Minibinder variants against Xenopus laevis metallo-beta-lactamase domain-containing protein 1

The target is metallo-beta-lactamase domain-containing protein 1 from Xenopus laevis.

Target sequence: MASLQANATSSLQYQTAPLESSHIPGSPHSVHVLLEGYSKDVGGDLFQADGSVTLIQGPLTVLVDTAGPWSRDSLLQSLQNQGVAPADVTHVICTHGHSDHVGNLNLFSHAEILVSYDLWRNGYYVAHDFRAGVPYVLPGGEGLEVVATPGHTGSDISLLVPGTSLGTVVVAGDLFEREGDGDSWQPLSEDPERQEDSRAAILKVADVIIPGHGPPFRVIKHGQLAQQETKNN

Starting minibinder sequence: SRAEEFEKSARKLERILRNMLQGLQNELVEIRRRNQGASPEELAEMEQAAIEIFAASMAKWVQKFVDKFA

Co-folded model of the target and the binder:
Amino acid sequence: MASLQANATSSLQYQTAPLESSHIPGSPHSVHVLLEGYSKDVGGDLFQADGSVTLIQGPLTVLVDTAGPWSRDSLLQSLQNQGVAPADVTHVICTHGHSDHVGNLNLFSHAEILVSYDLWRNGYYVAHDFRAGVPYVLPGGEGLEVVATPGHTGSDISLLVPGTSLGTVVVAGDLFEREGDGDSWQPLSEDPERQEDSRAAILKVADVIIPGHGPPFRVIKHGQLAQQETKNN
Amino acid sequence: SRAEEFEKSARKLERILRNMLQGLQNELVEIRRRNQGASPEELAEMEQAAIEIFAASMAKWVQKFVDKFA
């Protein structure tokens, strides 16, 4: 019997499974995990960490998070491997303002930029009421939405990518530290109860979650007709 | 051991409460920033509400710790 305690709320049960690929085809947008986030305890209350960096390609070219400053060369190489120059990136979405997520934002100064609830577009900061729970529908994104998922900080955001081969992909930043993070996210949270609500909301809609500091993972819901690749289902 | 489990849990609780305090401090700054036209009384009400939510949450986390070692 699968355990759901790491990912469950009291009213819904979820299972997770690792995703074997960093590439998820889709229409109108595909998803590529360019840099897999990590967190490594090195003793003495010291950590090495970096945030996941995800490329969304289609009508828009969207980069979600930019890693830390120490990963600049890796970020540029990973973009090049996908045939993307920094100038090709139309949108940068930083899930929150910690240094391991915004560290290379300056490479994309031409793009539309979100950092948490701050929206920069066409040379101006633009108001959008994330605090009221209004999704930001990316203009020209054909279904890409940015939603508020606060808790890790007071203003975290997540990107929802519909239409992929695996369903809805949510690029969630530190809303989820990694698959099976259990309670380990709680000491890192500015508002654990609010983060729990945000986690529950995303678990309801996501088929795949790309977490802040681990590989992507699938979300499988009990009581729904989850589509698995089984011929004799 | 029980002593080692207690120390690990106490350090976890300390980290949770410390980060929650930072979150409250950030929220109080944000309340003032967003509501620069509000009266002192209105600001005080908003700040008090934030403090009360924080206090209730802190109490829940302390109770979870107590329940683990009761």

All structures and effects on binding described here come from computation, not from experiment.

The first variant makes the binder mutations N19→R, R34→Y and K60→R. On binder helix 1, N19 hydrogen-bonds to the backbone of target P187 and L188, and R34 lies against target R131; on helix 2, K60 forms a salt bridge with target E193. The variant is a far poorer predicted binder, so the starting design remains the parent sequence, the best so far and the base for further mutations. No reliable binding position emerges. Losing the backbone bonds of N19 is a plausible cause, though the mutations cannot be separated here.

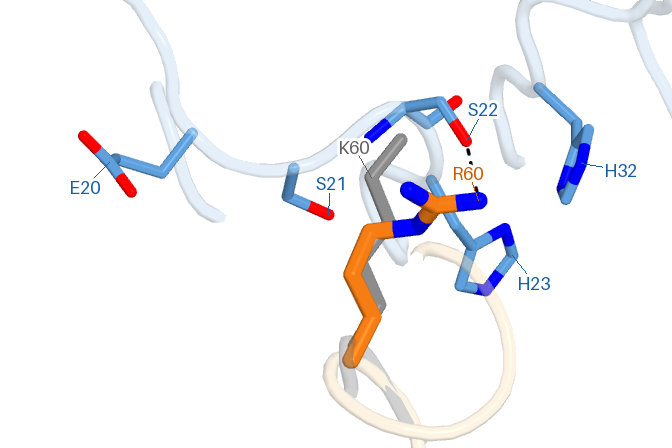
K60→R with the parent overlaid on the variant, near target E20, S21, S22, H23 and H32; the old side chain is gray, the new one orange and target residues blue. Only one of the repeated predictions is pictured each time, with dashes for its possible hydrogen bonds; some don't hold up in repeat predictions, and the text doesn't count them.

Next comes R34→Y alone, removing the binder's positive charge from beside the equally positive target R131. This is predicted to weaken binding, and it is dropped. Y34 still rests against R131 and adds a hydrogen bond to it, so the contacts do not explain the loss.

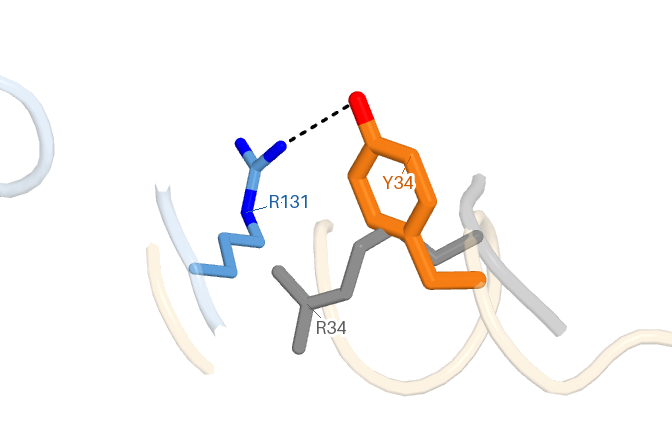
R34→Y beside target R131.

The third variant pairs M20→V, at a helix 1 residue that touches target P192, with R34→Q, again opposite target R131. Predicted binding is essentially unchanged, and the parent sequence stays. V20 and Q34 keep the same partners. Elsewhere, binder R11 and E27 gain salt bridges to target D45 and R131, while binder R15 and I16 lose some packing. A smaller hydrophobic residue seems adequate against P192, although opposing effects could be cancelling.

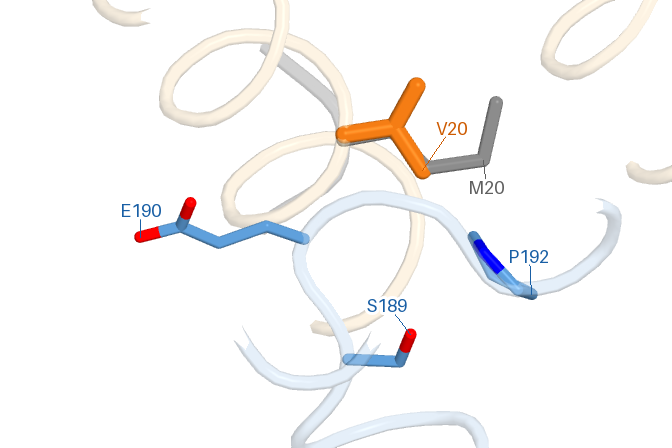
M20→V with target S189, E190 and P192.

R15→L, I16→N and N26→M all alter the contact face of helix 1. Binder R15 leans on target P187, I16 on Q186 and P187, and N26 hydrogen-bonds to E190. The combination is inferior by the score and is set aside. The binder sits differently, with L15 at target R131, N16 hydrogen-bonded to R194 and M26 against V147. Making a hydrophobic contact polar while removing a hydrogen-bond donor may spoil the match to the original site.

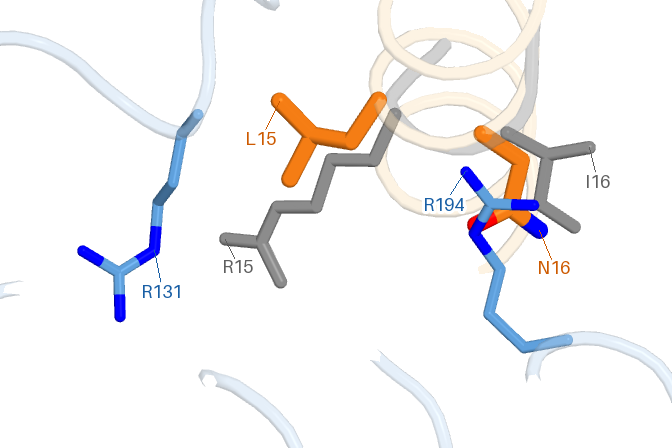
I16→N and R15→L with target R131 and R194, the parent overlaid on the variant.

Q22→K and R33→Y change helix 1 residues with no consistent target contact, while R34→E reverses the charge facing target R131. Together they are predicted to destabilize the complex, and none is kept. E34 does form a salt bridge with R131, and K22 grazes target E190, but the bridges from binder E30 to R131 and from K60 to E193 disappear. E34 may simply compete with E30 for the same arginine.

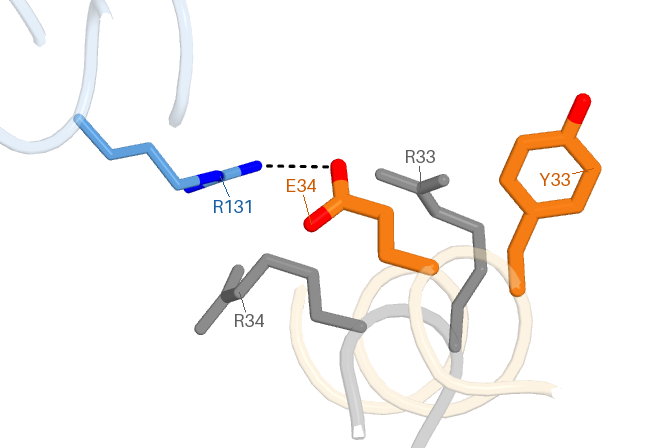
R34→E and R33→Y near target R131.

On helix 2, I53→K replaces a residue without a regular partner, and W61→Y replaces a ring lying against target Q186 and P192. This variant is a better predicted binder and becomes the parent sequence. K53 forms a salt bridge with target D191, and Y61 retains the tryptophan's contacts. Binder F54 now meets D191, and S57 and K60 lie against E193. The added positive charge suits this acidic stretch, and the smaller ring may let the helix settle closer, but neither mutation is tested alone.

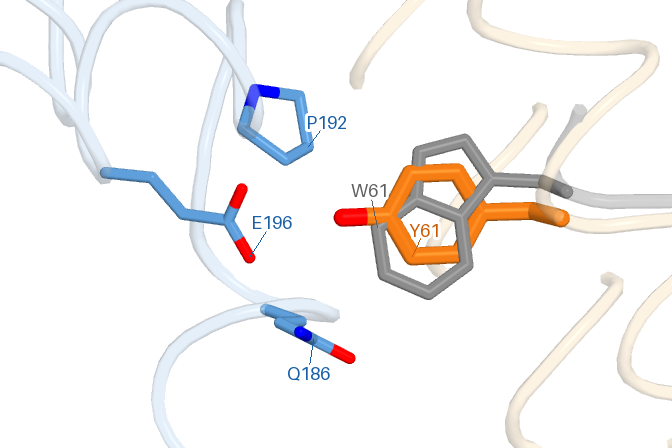
W61→Y with target Q186, P192 and E196.

N19→R is then combined with F54→H. In the new parent sequence, N19 hydrogen-bonds to the backbone of target P187, and F54 rests against target D191. The pair is predicted to weaken binding greatly and is discarded. The binder has no dependable placement from which to read contacts. As in the first variant, arginine may be too long for a position where asparagine reaches the target's main chain.

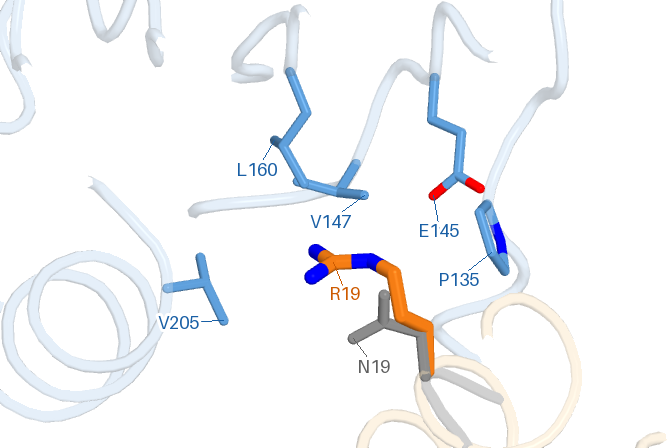
N19→R with the parent overlaid on the variant, near target P135, E145, V147, L160 and V205.

The same binder positions, facing target P187 and D191, next receive N19→H and F54→Y. The result is far inferior by the score, leaving the parent sequence in place. Again the binding position is uncertain. A bulkier side chain may be unable to reproduce asparagine's hydrogen-bond geometry, but the mutation at binder position 54 could also contribute.

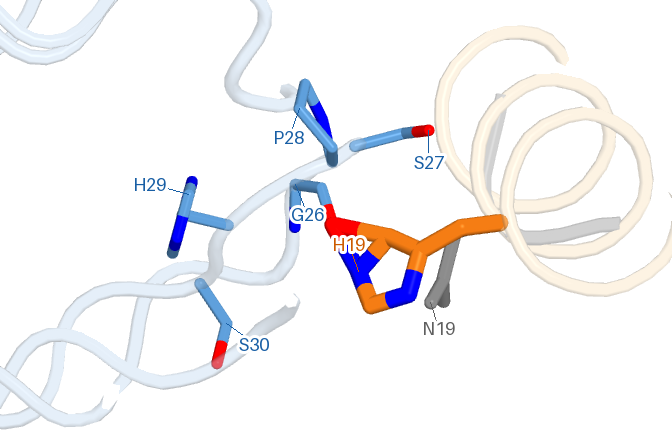
N19→H with the parent overlaid on the variant, near target G26, S27, P28, H29 and S30.

Another helix 1 variant carries Q22→R, G23→K and E30→D. Binder Q22 has no lasting contact, G23 just brushes target E190, and E30 forms a salt bridge with target R131. These mutations are predicted to destabilize the complex severely and are not retained. No convincing arrangement is found. Lysine may crowd a spot where glycine allows close approach, and the shorter aspartate may fall short of R131.

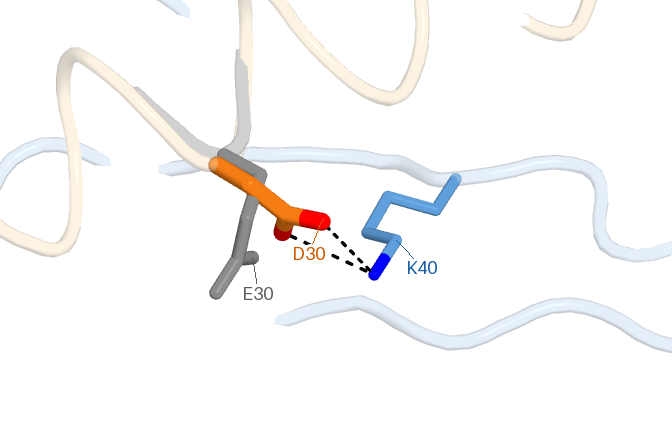
E30→D near target K40, with the parent overlaid on the variant.

E30→W and S57→Y put an aromatic ring on each helix, in place of the glutamate paired with target R131 and the serine touching target E193. This is a much poorer predicted binder, and the parent sequence stands. Its placement is too uncertain to assign contacts. Loss of the charge pair, crowding at E193, or both could be responsible.

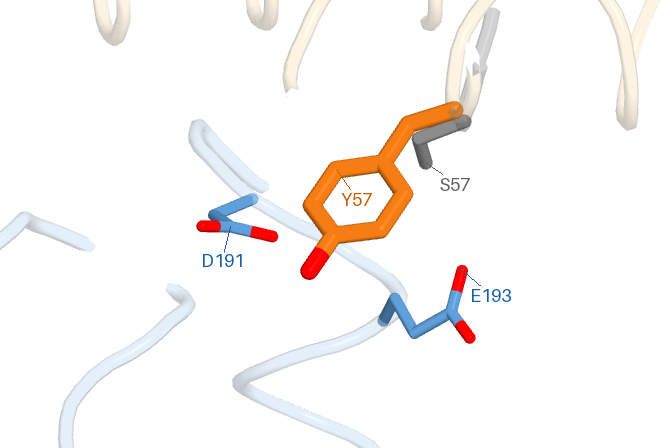
S57→Y with target D191 and E193.

K12→M removes a helix 1 charge that pairs with target D183, from a side chain that also lies along P187. Predicted binding stays about level, and the mutation is not adopted. M12 keeps the P187 contact, while binder R15 leaves P187 and joins R11 in salt bridges to target D45. The D183 bridge may be worth little, or the new pairs may compensate for it.

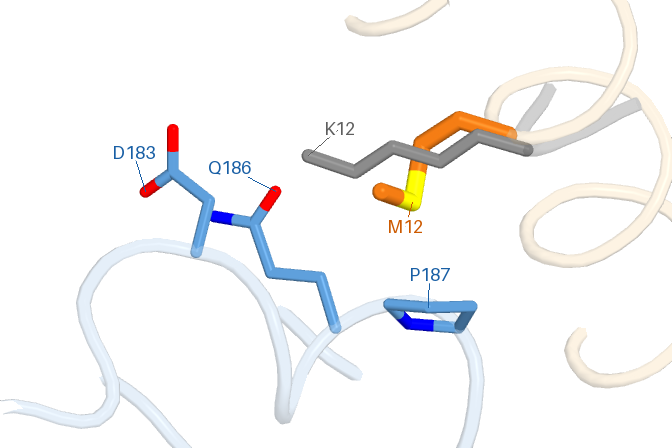
K12→M with target D183, Q186 and P187.

The next variant makes E45→A, A55→G and K60→R on helix 2. Binder E45 and A55 have no persistent target contact, whereas K60 touches target E193 and forms a salt bridge with it. The set is predicted to strengthen binding slightly, and all three enter the parent sequence. R60 preserves the bridge, binder S57 gains a hydrogen bond to E193, and A45 and G55 remain off the interface. Better polar contact around E193 may account for the small gain, though no single mutation can be credited. The result also suggests that K60→R is not the main problem in the first variant.

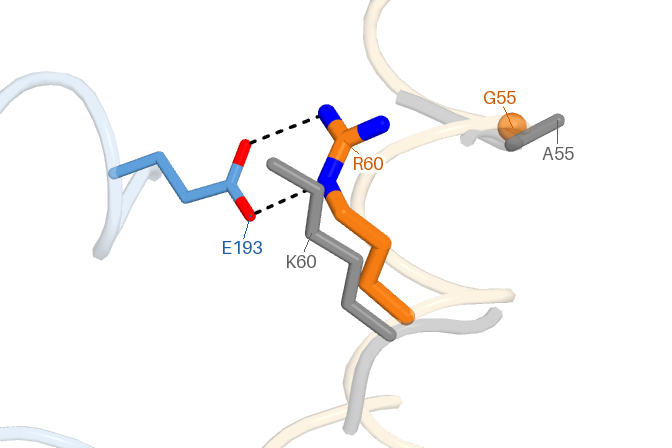
K60→R and A55→G with target E193.

K12→M returns in this parent sequence, where K12 touches target P187 but shows no bridge to D183. There is no appreciable change by the score, so lysine stays. M12 lies against both D183 and P187, binder N19 regains its bond to the backbone of target L188, and R60 packs against E193. Both tests suggest that a long side chain beside P187 serves with or without a charge.

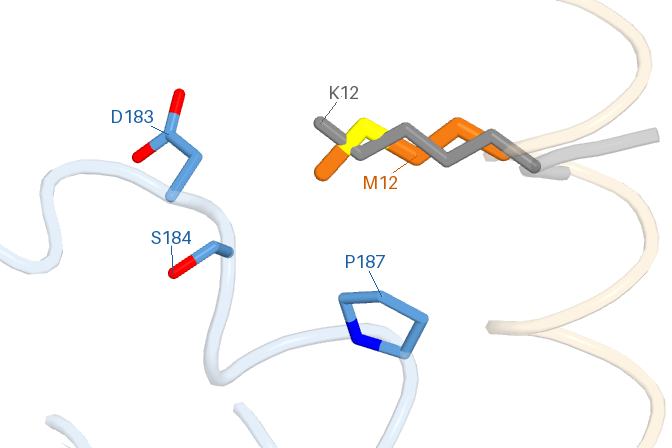
K12→M with target D183, S184 and P187.

R60→Y and Y61→I alter neighbours on helix 2. R60 pairs with target E193, while Y61 hydrogen-bonds to target Q186 and covers Q186 and P192. A large destabilization of the complex is predicted, and both mutations are left behind. The binder cannot be placed with confidence. Tyrosine cannot supply arginine's charge, and isoleucine offers neither a flat ring nor a hydroxyl, so either loss or both may matter.

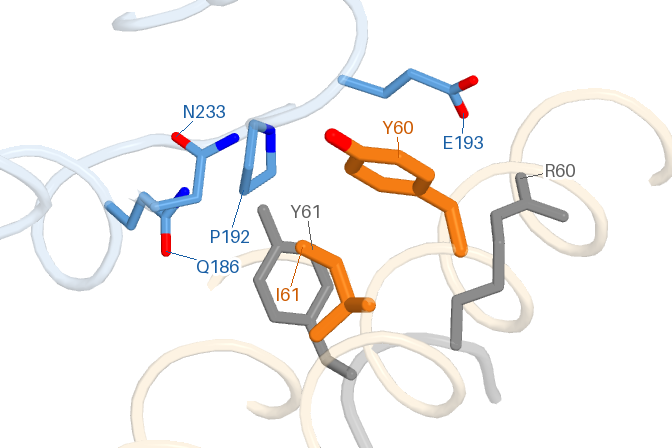
Y61→I and R60→Y with target Q186, P192, E193 and N233.

L21→Q puts a polar side chain at a helix 1 position that makes no sustained contact with the target. It is predicted to strengthen binding and is carried forward. Q21 has no regular partner either, so the contacts do not account for the gain. An indirect effect on the binder's own helices is possible.

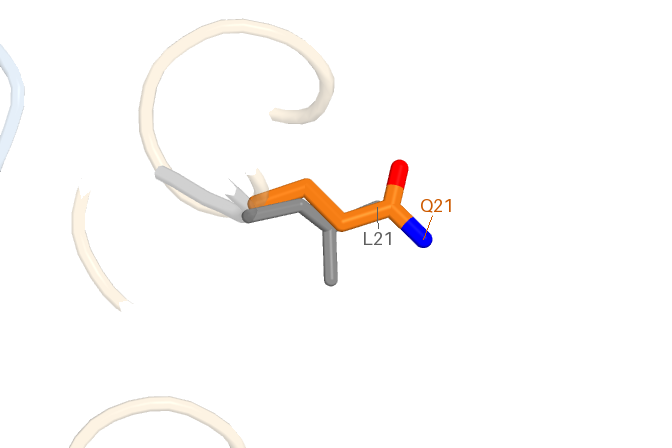
L21→Q, with no target residue near enough to be drawn.

This last variant is the best overall and a far better predicted binder than the starting design. It carries L21→Q, E45→A, I53→K, A55→G, K60→R and W61→Y.

Final sequence: SRAEEFEKSARKLERILRNMQQGLQNELVEIRRRNQGASPEELAAMEQAAIEKFGASMARYVQKFVDKFA

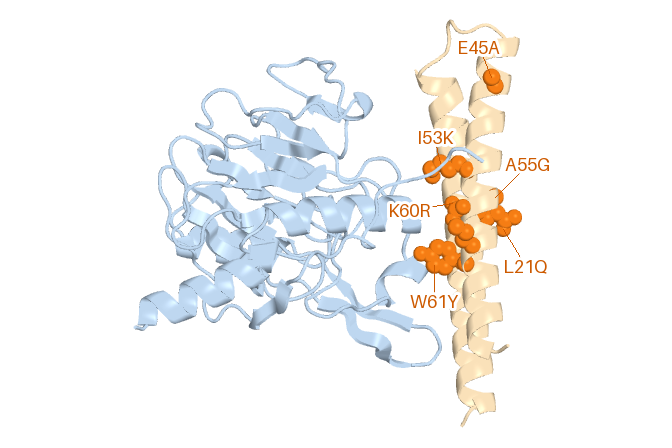
The whole final complex, with the target pale blue, the binder pale orange and side chains that differ from the start as orange spheres.

The predictions favor a binder that covers the target's stretch from D183 to E193 with both helices and also reaches R131. On binder helix 1, they favor a short amide at N19 for the backbone of target P187 and L188, packing from R15 and I16 around P187, a hydrogen-bond donor at N26 for E190, and glutamate at position 30 for R131. Evidence for these comes from combined mutations. Binder position 12 accepts lysine or methionine, position 20 appears to accept methionine or valine against target P192, and position 21 does better with glutamine than leucine.

On binder helix 2, the predictions favor positive side chains at 53 and 60 for target D191 and E193, phenylalanine at 54, a small polar residue at 57, and an aromatic ring at 61 against Q186 and P192. They disfavor variants that enlarge binder N19, G23 or S57, or remove the charge at 60 together with the ring at 61. Binder R34 is best left as it is on this evidence: despite the like charge of target R131, no variant that replaces it improves predicted binding.